The minibinder covered a patch of its target, an acetyl xylan esterase domain-containing protein, where a β-strand ran between helices and led into a loop. All structures and binding outcomes described here were computed, and none was measured in an experiment.

Target sequence: MWKVSQAMCYGNAIIFWVIDMKPSDIHSFWSETIDRLGDVPINAAVKLNENLSDREFATYDVVISSYENVRLRGWYSVPTDISEERRGPGILAVPGYQGNKSIPTQLVVAGYCVFTLFPRGQGESVSEWSLDTGTKLTYHIEDKHHYYYRGAYLDCIRGLDFLQSRDEVIPDRLGMWSRSQGGGFTLATAALDNRLNVAVAEEPFLCNFPVAVDLESSPYSELREYLSQNPEARPLVLDTLSYFDQLNLVSGIHCPTLVNIGMRDQTCPRETIEPVFKEIPSIKSLCIYPELNHSPCTDFSNHASDWIRRYI

Starting binder sequence: MTEDEKLAKELLEFAREKGSTIQNLTELIEEFMRLKGKKIGDFEFYLYPTDKGEVKDITVKKIN

In silico complex, binder last:
């Protein structure tokens, strides 16, 4: 259900009535979804992975149960000087849209217990669950209850459940830092789960879908292609997406949140990200890099490390 | 000049006087806002770093 929040003159003014795509029931939709996750026991299996461990940290293969009993895989890395007697903060890391991710070892060495989690249908978790058709971004896009990101956002929340369950993790010192799709996951997790003390979202994806559905760069172009083949579905697609759009979720963020924009980023451009940033109500900062495309940035990573250290 | 622009200019001058780099900027912003008697959460910060990690410019906007 759409809410009319502002009148603006453009042609016949009908366009004003669709500009506010925030569903009136978005809070109850997510509250119900989170309650359903609560009915799923985590059933964590944790096993040392010697090949991904070294003298500075131990890494464990992790398998957990998530939303609708989908099993997830990930890597949990703990600095060698961290134990239940000398606990450390926890950081969740998740992949971009392609689904692969390396362990952020620089964070582990800096003293954080890092959970590198693969949401359903991505990376190490593909063996546990995968799409039966289409792409992640378009999977059941005409049905908000079965849309891909309903489960995937809950997978991130379950990642925080895992971190908080560890005796060596300080349970009220949790953070999340990821890029692209992972940036979108970070904003959604911070908005839906108040256990995050700090968030860093690099060039975040899943932002401002009313603009993004018409972008030509992958992966947003998957939406444009879907709509070109299903033009009558546009209102239903935008309605589904409105429940998952960071533009509509970030008003729920309470933790300090750091975001960046690359001015040459055609994948997640400024016009998708800046409107989302403006809706964040907590302590926040935006770094704007005039020459950066859709890629990692060492200068931003140094700033993000300071941000995490300060607020975690 | 607006109040926000005045505040941003003073913040940039404060950071430059302290010899700030990107790595200590968060702490400097918190200190500056405390000294001004302002709540950091009432503002949004736009940072424009150089490729060397120096802060070229800062824009500040009051949220409410």
């Amino acid at each position: 259900m759409w809410k009319v929040s502002q009148a603006m003159c453009y042609g016949n003014a009908i366009i004003f009535w669709v500009i506010d795509m925030k569903p009136s029931d978005i809070h109850s939709f997510w509250s119900e979804t989170i309650d359903r996750l609560g009915d799923v026991p985590i059933n964590a299996a944790v096993k040392l992975n010697e090949n991904l461990s070294d003298r500075e940290f131990a890494t464990y293969d992790v398998v957990i149960s998530s939303y609708e009993n989908v099993r997830l895989r990930g890597w949990y890395s703990v600095p060698t000087d961290i134990s239940e007697e000398r606990r450390g903060p926890g950081i969740l890391a998740v992949p971009g849209y392609q689904g692969n991710k390396s362990i952020p070892t620089q964070l582990v060495v800096a003293g954080y217990c890092v959970f590198t989690l693969f949401p359903r249908g991505q990376g190490e978790s593909v063996s546990e669950w995968s799409l039966d058709t289409g792409t992640k971004l378009t999977y059941h896009i005409e049905d908000k209850h079965h849309y891909y990101y309903r489960g995937a956002y809950l997978d991130c929340i379950r990642g925080l459940d895992f971190l908080q369950s560890r005796d060596e993790v300080i349970p009220d010192r949790l953070g999340m830092w990821s890029r692209s799709q992972g940036g979108g996951f970070t904003l959604a997790t911070a908005a839906l789960d108040n256990r995050l003390n700090v968030a860093v979202a690099e060039e975040p994806f899943l932002c401002n879908f009313p603009v993004a559905v018409d972008l030509e760069s992958s992966p947003y172009s998957e939406l444009r292609e879907y709509l070109s083949q299903n033009p009558e579905a546009r209102p239903l697609v935008l309605d589904t997406l409105s429940y998952f759009d960071q533009l509509n979720l970030v008003s729920g963020i309470h933790c300090p949140t750091l975001v960046n924009i690359g001015m040459r980023d055609q994948t997640c451009p400024r016009e998708t990200i800046e409107p989302v940033f403006k809706e964040i109500p907590s302590i926040k900062s935006l770094c704007i890099y005039p020459e950066l495309n859709h890629s990692p940035c060492t200068d931003f990573s140094n700033h993000a490390s300071d941000w995490i250290r300060r607020y975690i | 000049m607006t109040e926000d622009e005045k505040l941003a200019k003073e913040l940039l001058e404060f950071a430059r006087e302290k010899g700030s780099t990107i790595q200590n900027l968060t702490e400097l912003i918190e200190e500056f806002m405390r000294l001004k008697g302002k709540k950091i959460g009432d503002f949004e910060f736009y940072l424009y770093p150089t490729d060397k990690g120096e802060v070229k410019d800062i824009t500040v906007k009051k949220i409410n």

In the starting design, the binder's first strand paired with the target's strand through backbone hydrogen bonds to Leu286 and Ile288. Its second helix lay against the target helix bearing Trp307, Arg310 and Tyr311. Each trial made one mutation in the current lead, the best design up to that point.

## Trial 1: Phe45Ile

Phe45, in the binder's first strand, rested on target Ser285 and shared a backbone hydrogen bond with Leu286. Once Phe45Ile was made, the predicted interaction was undermined. The variant could not be placed reliably on the target, so its contacts offered no explanation.

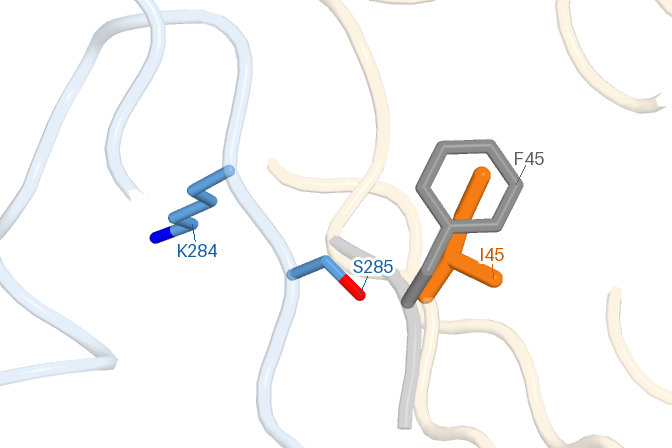
Phe45Ile, with the variant laid onto the earlier design's pose, showing the old side chain in gray, the new one in orange, and target Lys284 and Ser285 in blue. Only one of the repeated predictions is pictured each time, with dashes for its possible hydrogen bonds; a bond that most other predictions lack is treated as absent in the text.

## Trial 2: Asp51Gln

Asp51 sat in a binder loop without any consistent target contact. The Asp51Gln variant was predicted to perform far better than the starting design, and it became the current lead. Gln51 lay against target Tyr289 and Cys297, while binder Gln23, Tyr46 and Pro49 gained contacts with Asn302, Glu274 and Cys287, respectively. Removing a negative charge near the target's acidic Glu291 and Asp299 probably helped.

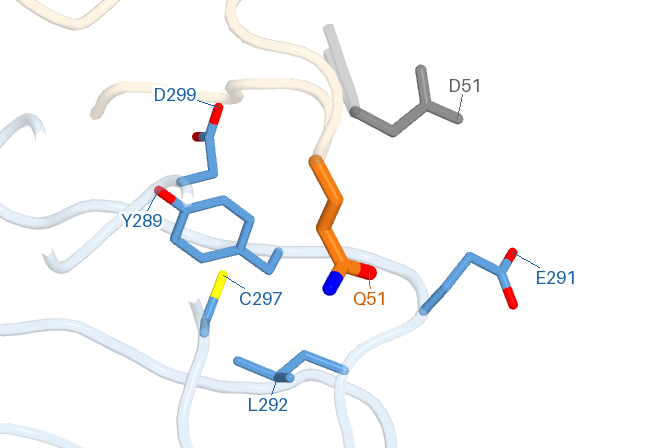
Asp51Gln beside target Tyr289, Glu291, Leu292, Cys297 and Asp299.

## Trial 3: Leu25Thr

Leu25, in the binder's second helix, only grazed target His303. What Leu25Thr did was sharply reduce predicted binding. Thr25 grazed the same histidine, but binder Thr26 lost its contact with Arg310, and Gln51 with Tyr289. Threonine favors helices less than leucine does and may have unsettled this one.

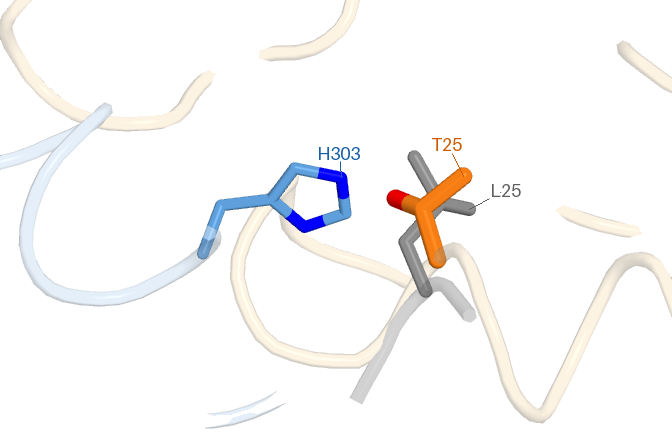
Leu25Thr near target His303.

## Trial 4: Gln23Thr

Gln23, in a binder loop, leaned on target Asn302. With Gln23Thr in place, the modelled interaction weakened. Thr23 merely brushed Asn302, His303 and Asp306, and binder Gln51 lost its packing against Tyr289. The shorter side chain probably lacked the necessary reach.

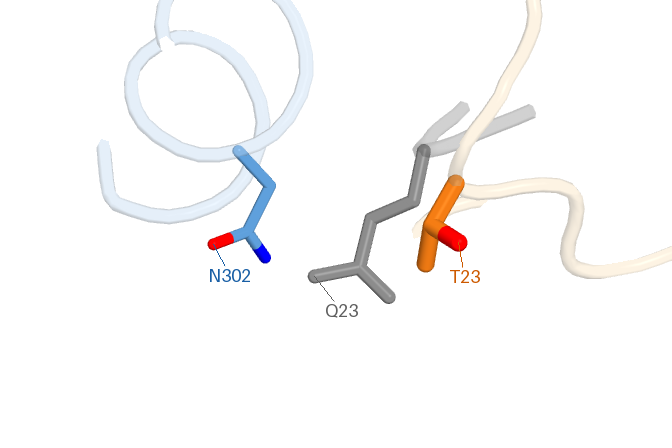
Gln23Thr beside target Asn302.

## Trial 5: Gly41Glu

The binder's loop residue Gly41 made only marginal contact with target Ile283. The Gly41Glu variant performed worse than the current lead in the predictions. Glu41 made the same marginal contact, and binder Gln51 lost its packing against Cys297. The mutation apparently added a charge with no partner on the target.

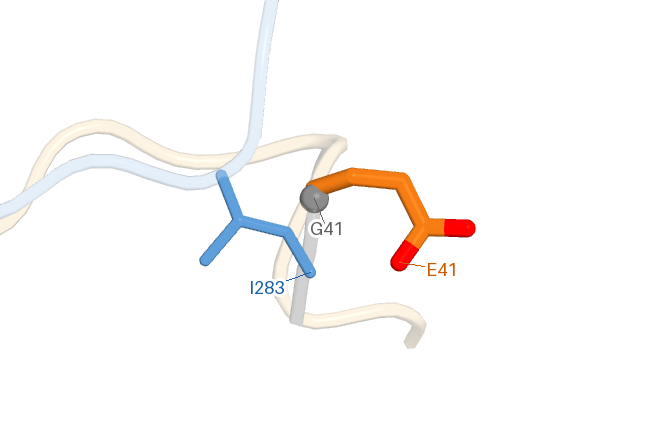
Gly41Glu near target Ile283.

## Trial 6: Lys61Arg

Lys61, in the binder's second strand, lay close to another positive charge, target Lys278. The effect of Lys61Arg was to reduce computed binding. Arg61 kept the charge and just reached Lys278, while binder Gln51 no longer rested on Cys297. These contacts did not clearly explain the decline.

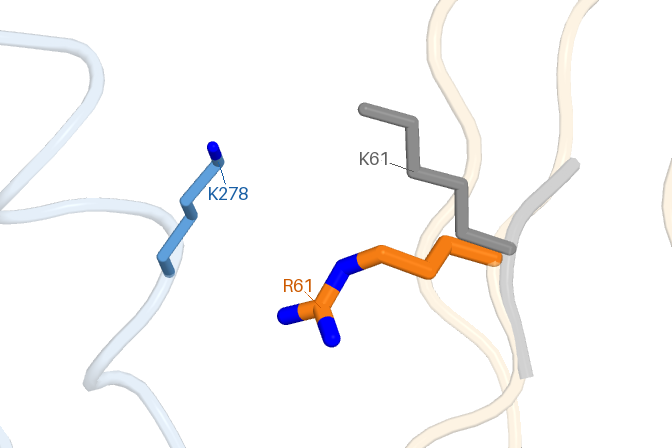
Lys61Arg near target Lys278.

## Trial 7: Thr26Met

Thr26, in the binder's second helix, nestled against target Trp307, Arg310 and Tyr311. Once Thr26Met was made, the predicted interaction was severely undermined. Of those partners Met26 kept only Trp307, and binder Gln51 lost its packing against Tyr289. A long, flexible side chain seemed to fit less well than compact, branched threonine.

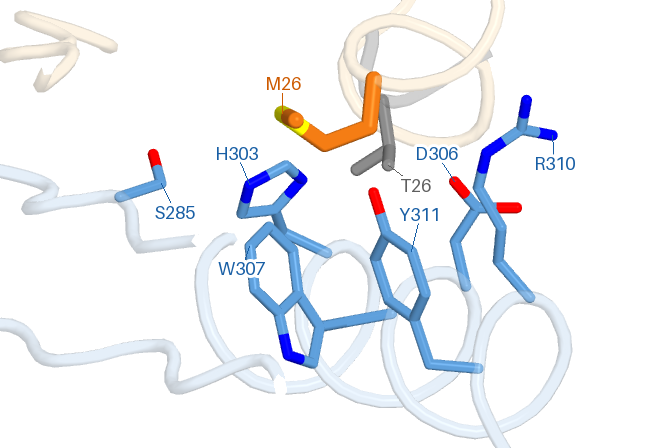
Thr26Met among target residues including Trp307, Arg310 and Tyr311.

## Trial 8: Leu47Val

Leu47, in the binder's first strand, formed backbone hydrogen bonds with target Leu286 and Ile288 and lay against Cys287. The Leu47Val variant was predicted to perform far worse than the current lead. Val47 retained all these contacts, although binder Gln51 lost its packing against Cys297. The shorter valine may have filled the space less fully, but the contacts did not account for so large a drop.

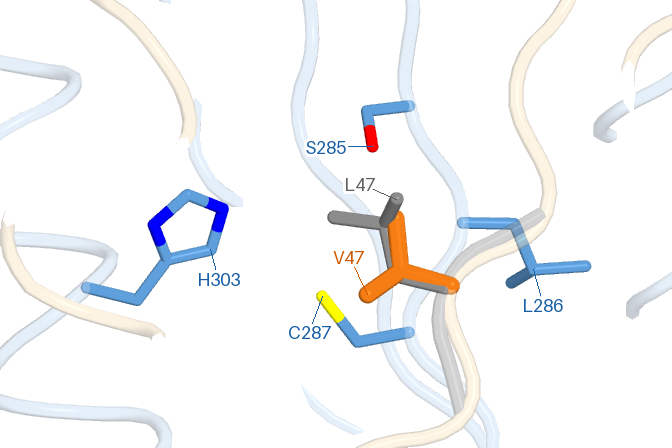
Leu47Val with target Ser285, Leu286, Cys287 and His303.

## Trial 9: Thr26Asn

Binder Thr26 still sat against target Trp307, Arg310 and Tyr311 in the current lead. What Thr26Asn did was lower predicted binding. Asn26 kept Trp307 and hydrogen-bonded to Asp306 but, like methionine, gave up Arg310 and Tyr311. The new bond may have partly offset the lost packing, which would fit the milder penalty.

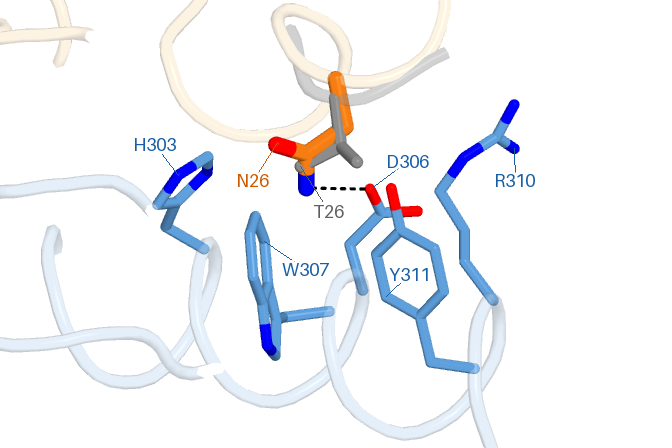
Thr26Asn among target His303, Asp306, Trp307, Arg310 and Tyr311.

## Trial 10: Ile22Ser

Ile22, in a binder loop, touched target His303 and made a backbone hydrogen bond to it. Once Ile22Ser was made, the predicted interaction was strengthened, and this variant became the current lead. Ser22 stayed against His303, now bonding backbone to backbone, and added a hydrogen bond to Asn302. Binder Leu25 also settled onto His303. A small polar residue probably let the loop fit this polar surface more closely.

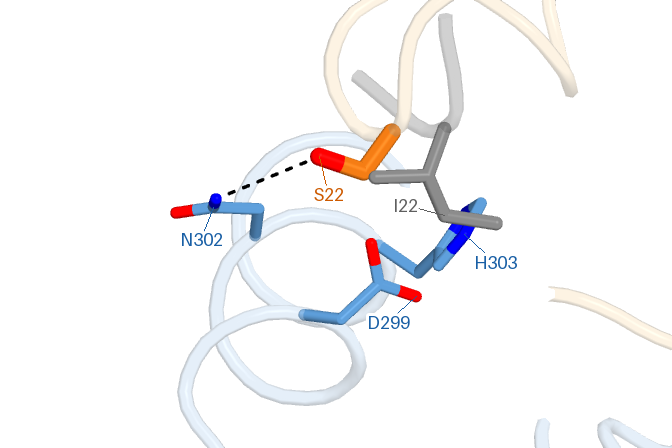
Ile22Ser beside target Asp299, Asn302 and His303.

## Trial 11: Glu44Gly

Glu44, in the binder's first strand, lay across target Phe277 and Lys284 and formed a salt bridge with the lysine. In the predictions, the Glu44Gly variant fared far worse than the current lead. The binder adopted a different pose, with Gly44 only skimming Ile288 and Tyr289. Removing the side chain likely cost an anchor and made the strand more flexible.

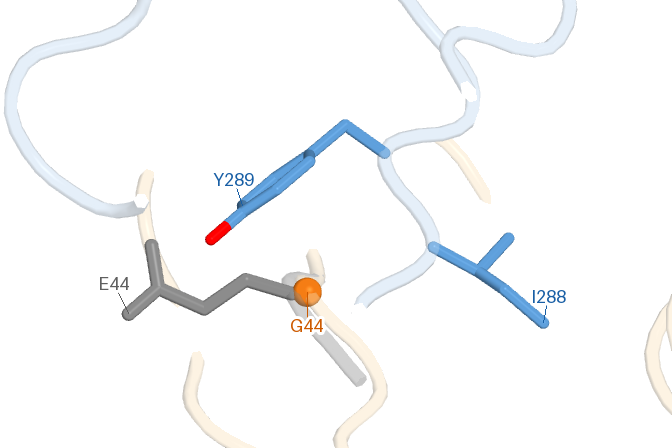
Glu44Gly near target Ile288 and Tyr289, with the old binder laid onto the new pose.

## Trial 12: Gln51Ile

In the current lead, binder Gln51 now made only light contact with target Tyr289, Glu291, Leu292, Cys297 and Asp299. Gln51Ile left predicted binding essentially as it was, so glutamine was kept. Ile51 rested on Cys297, and binder Ser22 gained packing and a hydrogen bond with Asp299. The similar showing of two quite different neutral residues suggested that avoiding aspartate's charge mattered more than shape.

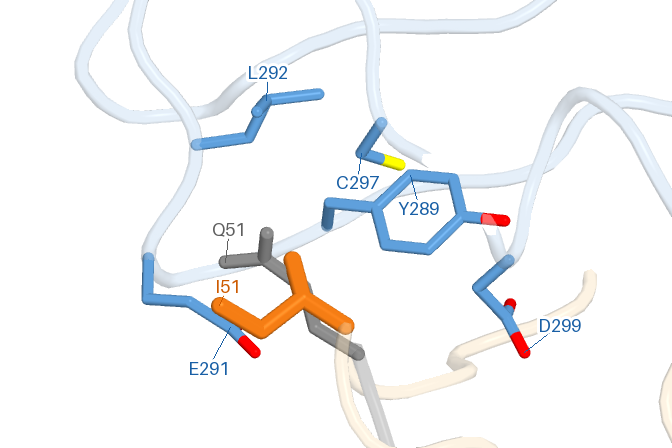
Gln51Ile beside target Tyr289, Glu291, Leu292, Cys297 and Asp299.

## Trial 13: Ser22Met

Binder Ser22 hydrogen-bonded to target Asn302 and to the backbone of His303, against which it also lay. With Ser22Met in place, the modelled interaction was greatly weakened. Met22 kept contact and a backbone hydrogen bond with His303 but lost the bond to Asn302, and binder Leu25 no longer rested on His303. Like isoleucine, methionine was probably too bulky and nonpolar for this spot.

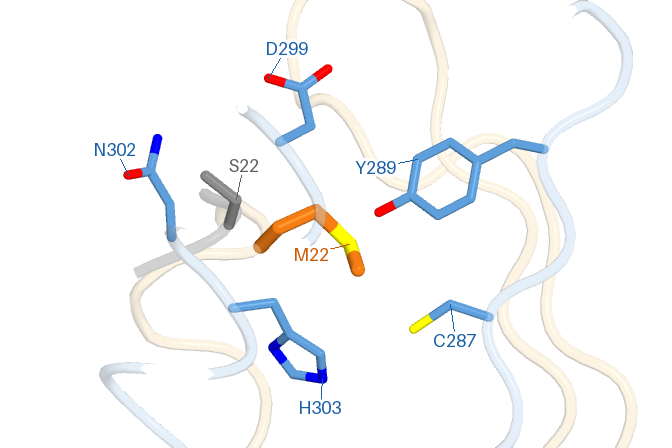
Ser22Met among target residues including Asp299, Asn302 and His303.

## Trial 14: Gly53Arg

Gly53, in a binder loop, made a backbone hydrogen bond to target Asp299. The Gly53Arg variant was predicted to perform far worse than the current lead. Arg53 lost that bond and only brushed Asp299 and Asn302, forming no salt bridge. The loop may have relied on a backbone shape that glycine adopts more easily.

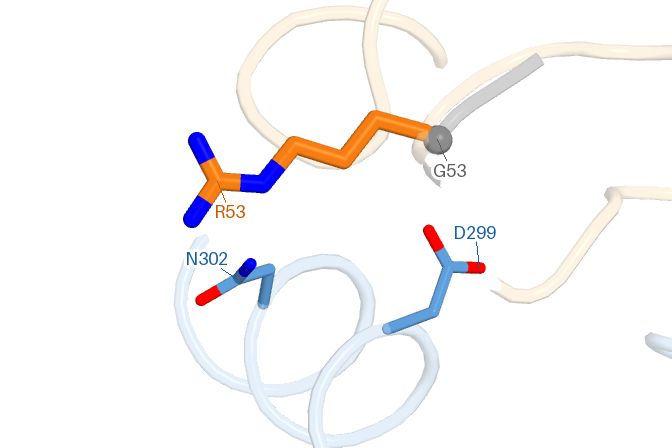
Gly53Arg near target Asp299 and Asn302.

## Trial 15: Pro49Lys

Pro49, in the binder's first strand, sat against target Cys287 and Tyr289. What Pro49Lys did was boost predicted binding, and the mutation was kept. Lys49 preserved those contacts and added a backbone hydrogen bond with Ile288, a salt bridge with Asp299 and a hydrogen bond to His303. Unlike proline, lysine has a backbone NH, so it probably helped both by extending the strand pairing and by supplying a complementary charge.

Nearby contacts rearranged. Binder Ser22 traded its hydrogen bonds with Asn302 and His303 for one to Asp299 and packing against Asn302. Binder Thr26 gained a hydrogen bond to His303, and Gly53 lost its bond to Asp299.

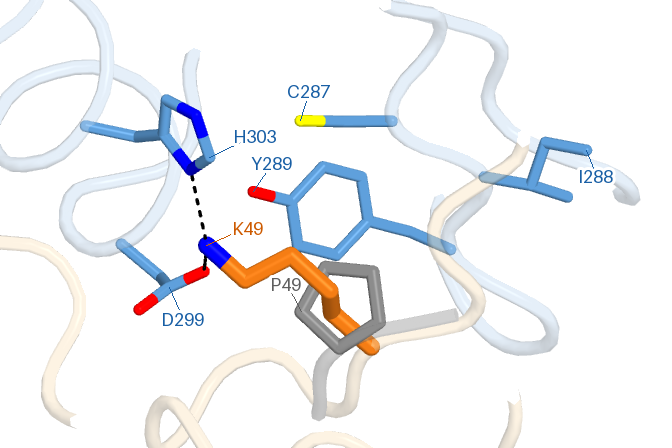
Pro49Lys with target Cys287, Ile288, Tyr289, Asp299 and His303.

## The best design and what the target favored

The best design carried Asp51Gln, Ile22Ser and Pro49Lys. It was predicted to bind far better than the start, with a confidently modelled interface.

Final binder sequence: MTEDEKLAKELLEFAREKGSTSQNLTELIEEFMRLKGKKIGDFEFYLYKTQKGEVKDITVKKIN

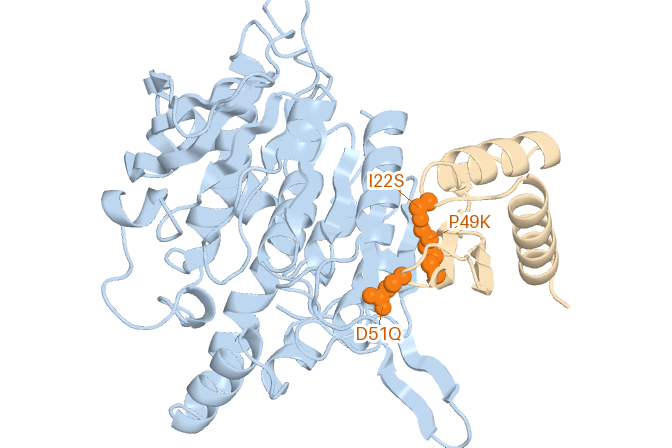
The whole final complex, with the target in pale blue, the binder in pale orange, and side chains that differ from the start as orange spheres.

The predictions favored a binder strand, residues 44 to 49, paired with target Leu286 and Ile288. Along it they preferred glutamate at 44 facing target Lys284, phenylalanine at 45, leucine at 47, and lysine at 49 reaching target Asp299. Binder Tyr46 and Tyr48 also lined the interface, and Glu30 formed a salt bridge with target Arg310, though none of these was varied.

Against the target helix, the predictions favored small, polar serine at binder position 22, the longer glutamine at 23, leucine at 25 and compact threonine at 26. Position 51 did best with a neutral side chain. They disfavored bulk at 22, methionine or asparagine at 26, β-branched replacements at 23, 25, 45 and 47, glutamate at 41, glycine at 44, aspartate at 51, and arginine at 53 or 61.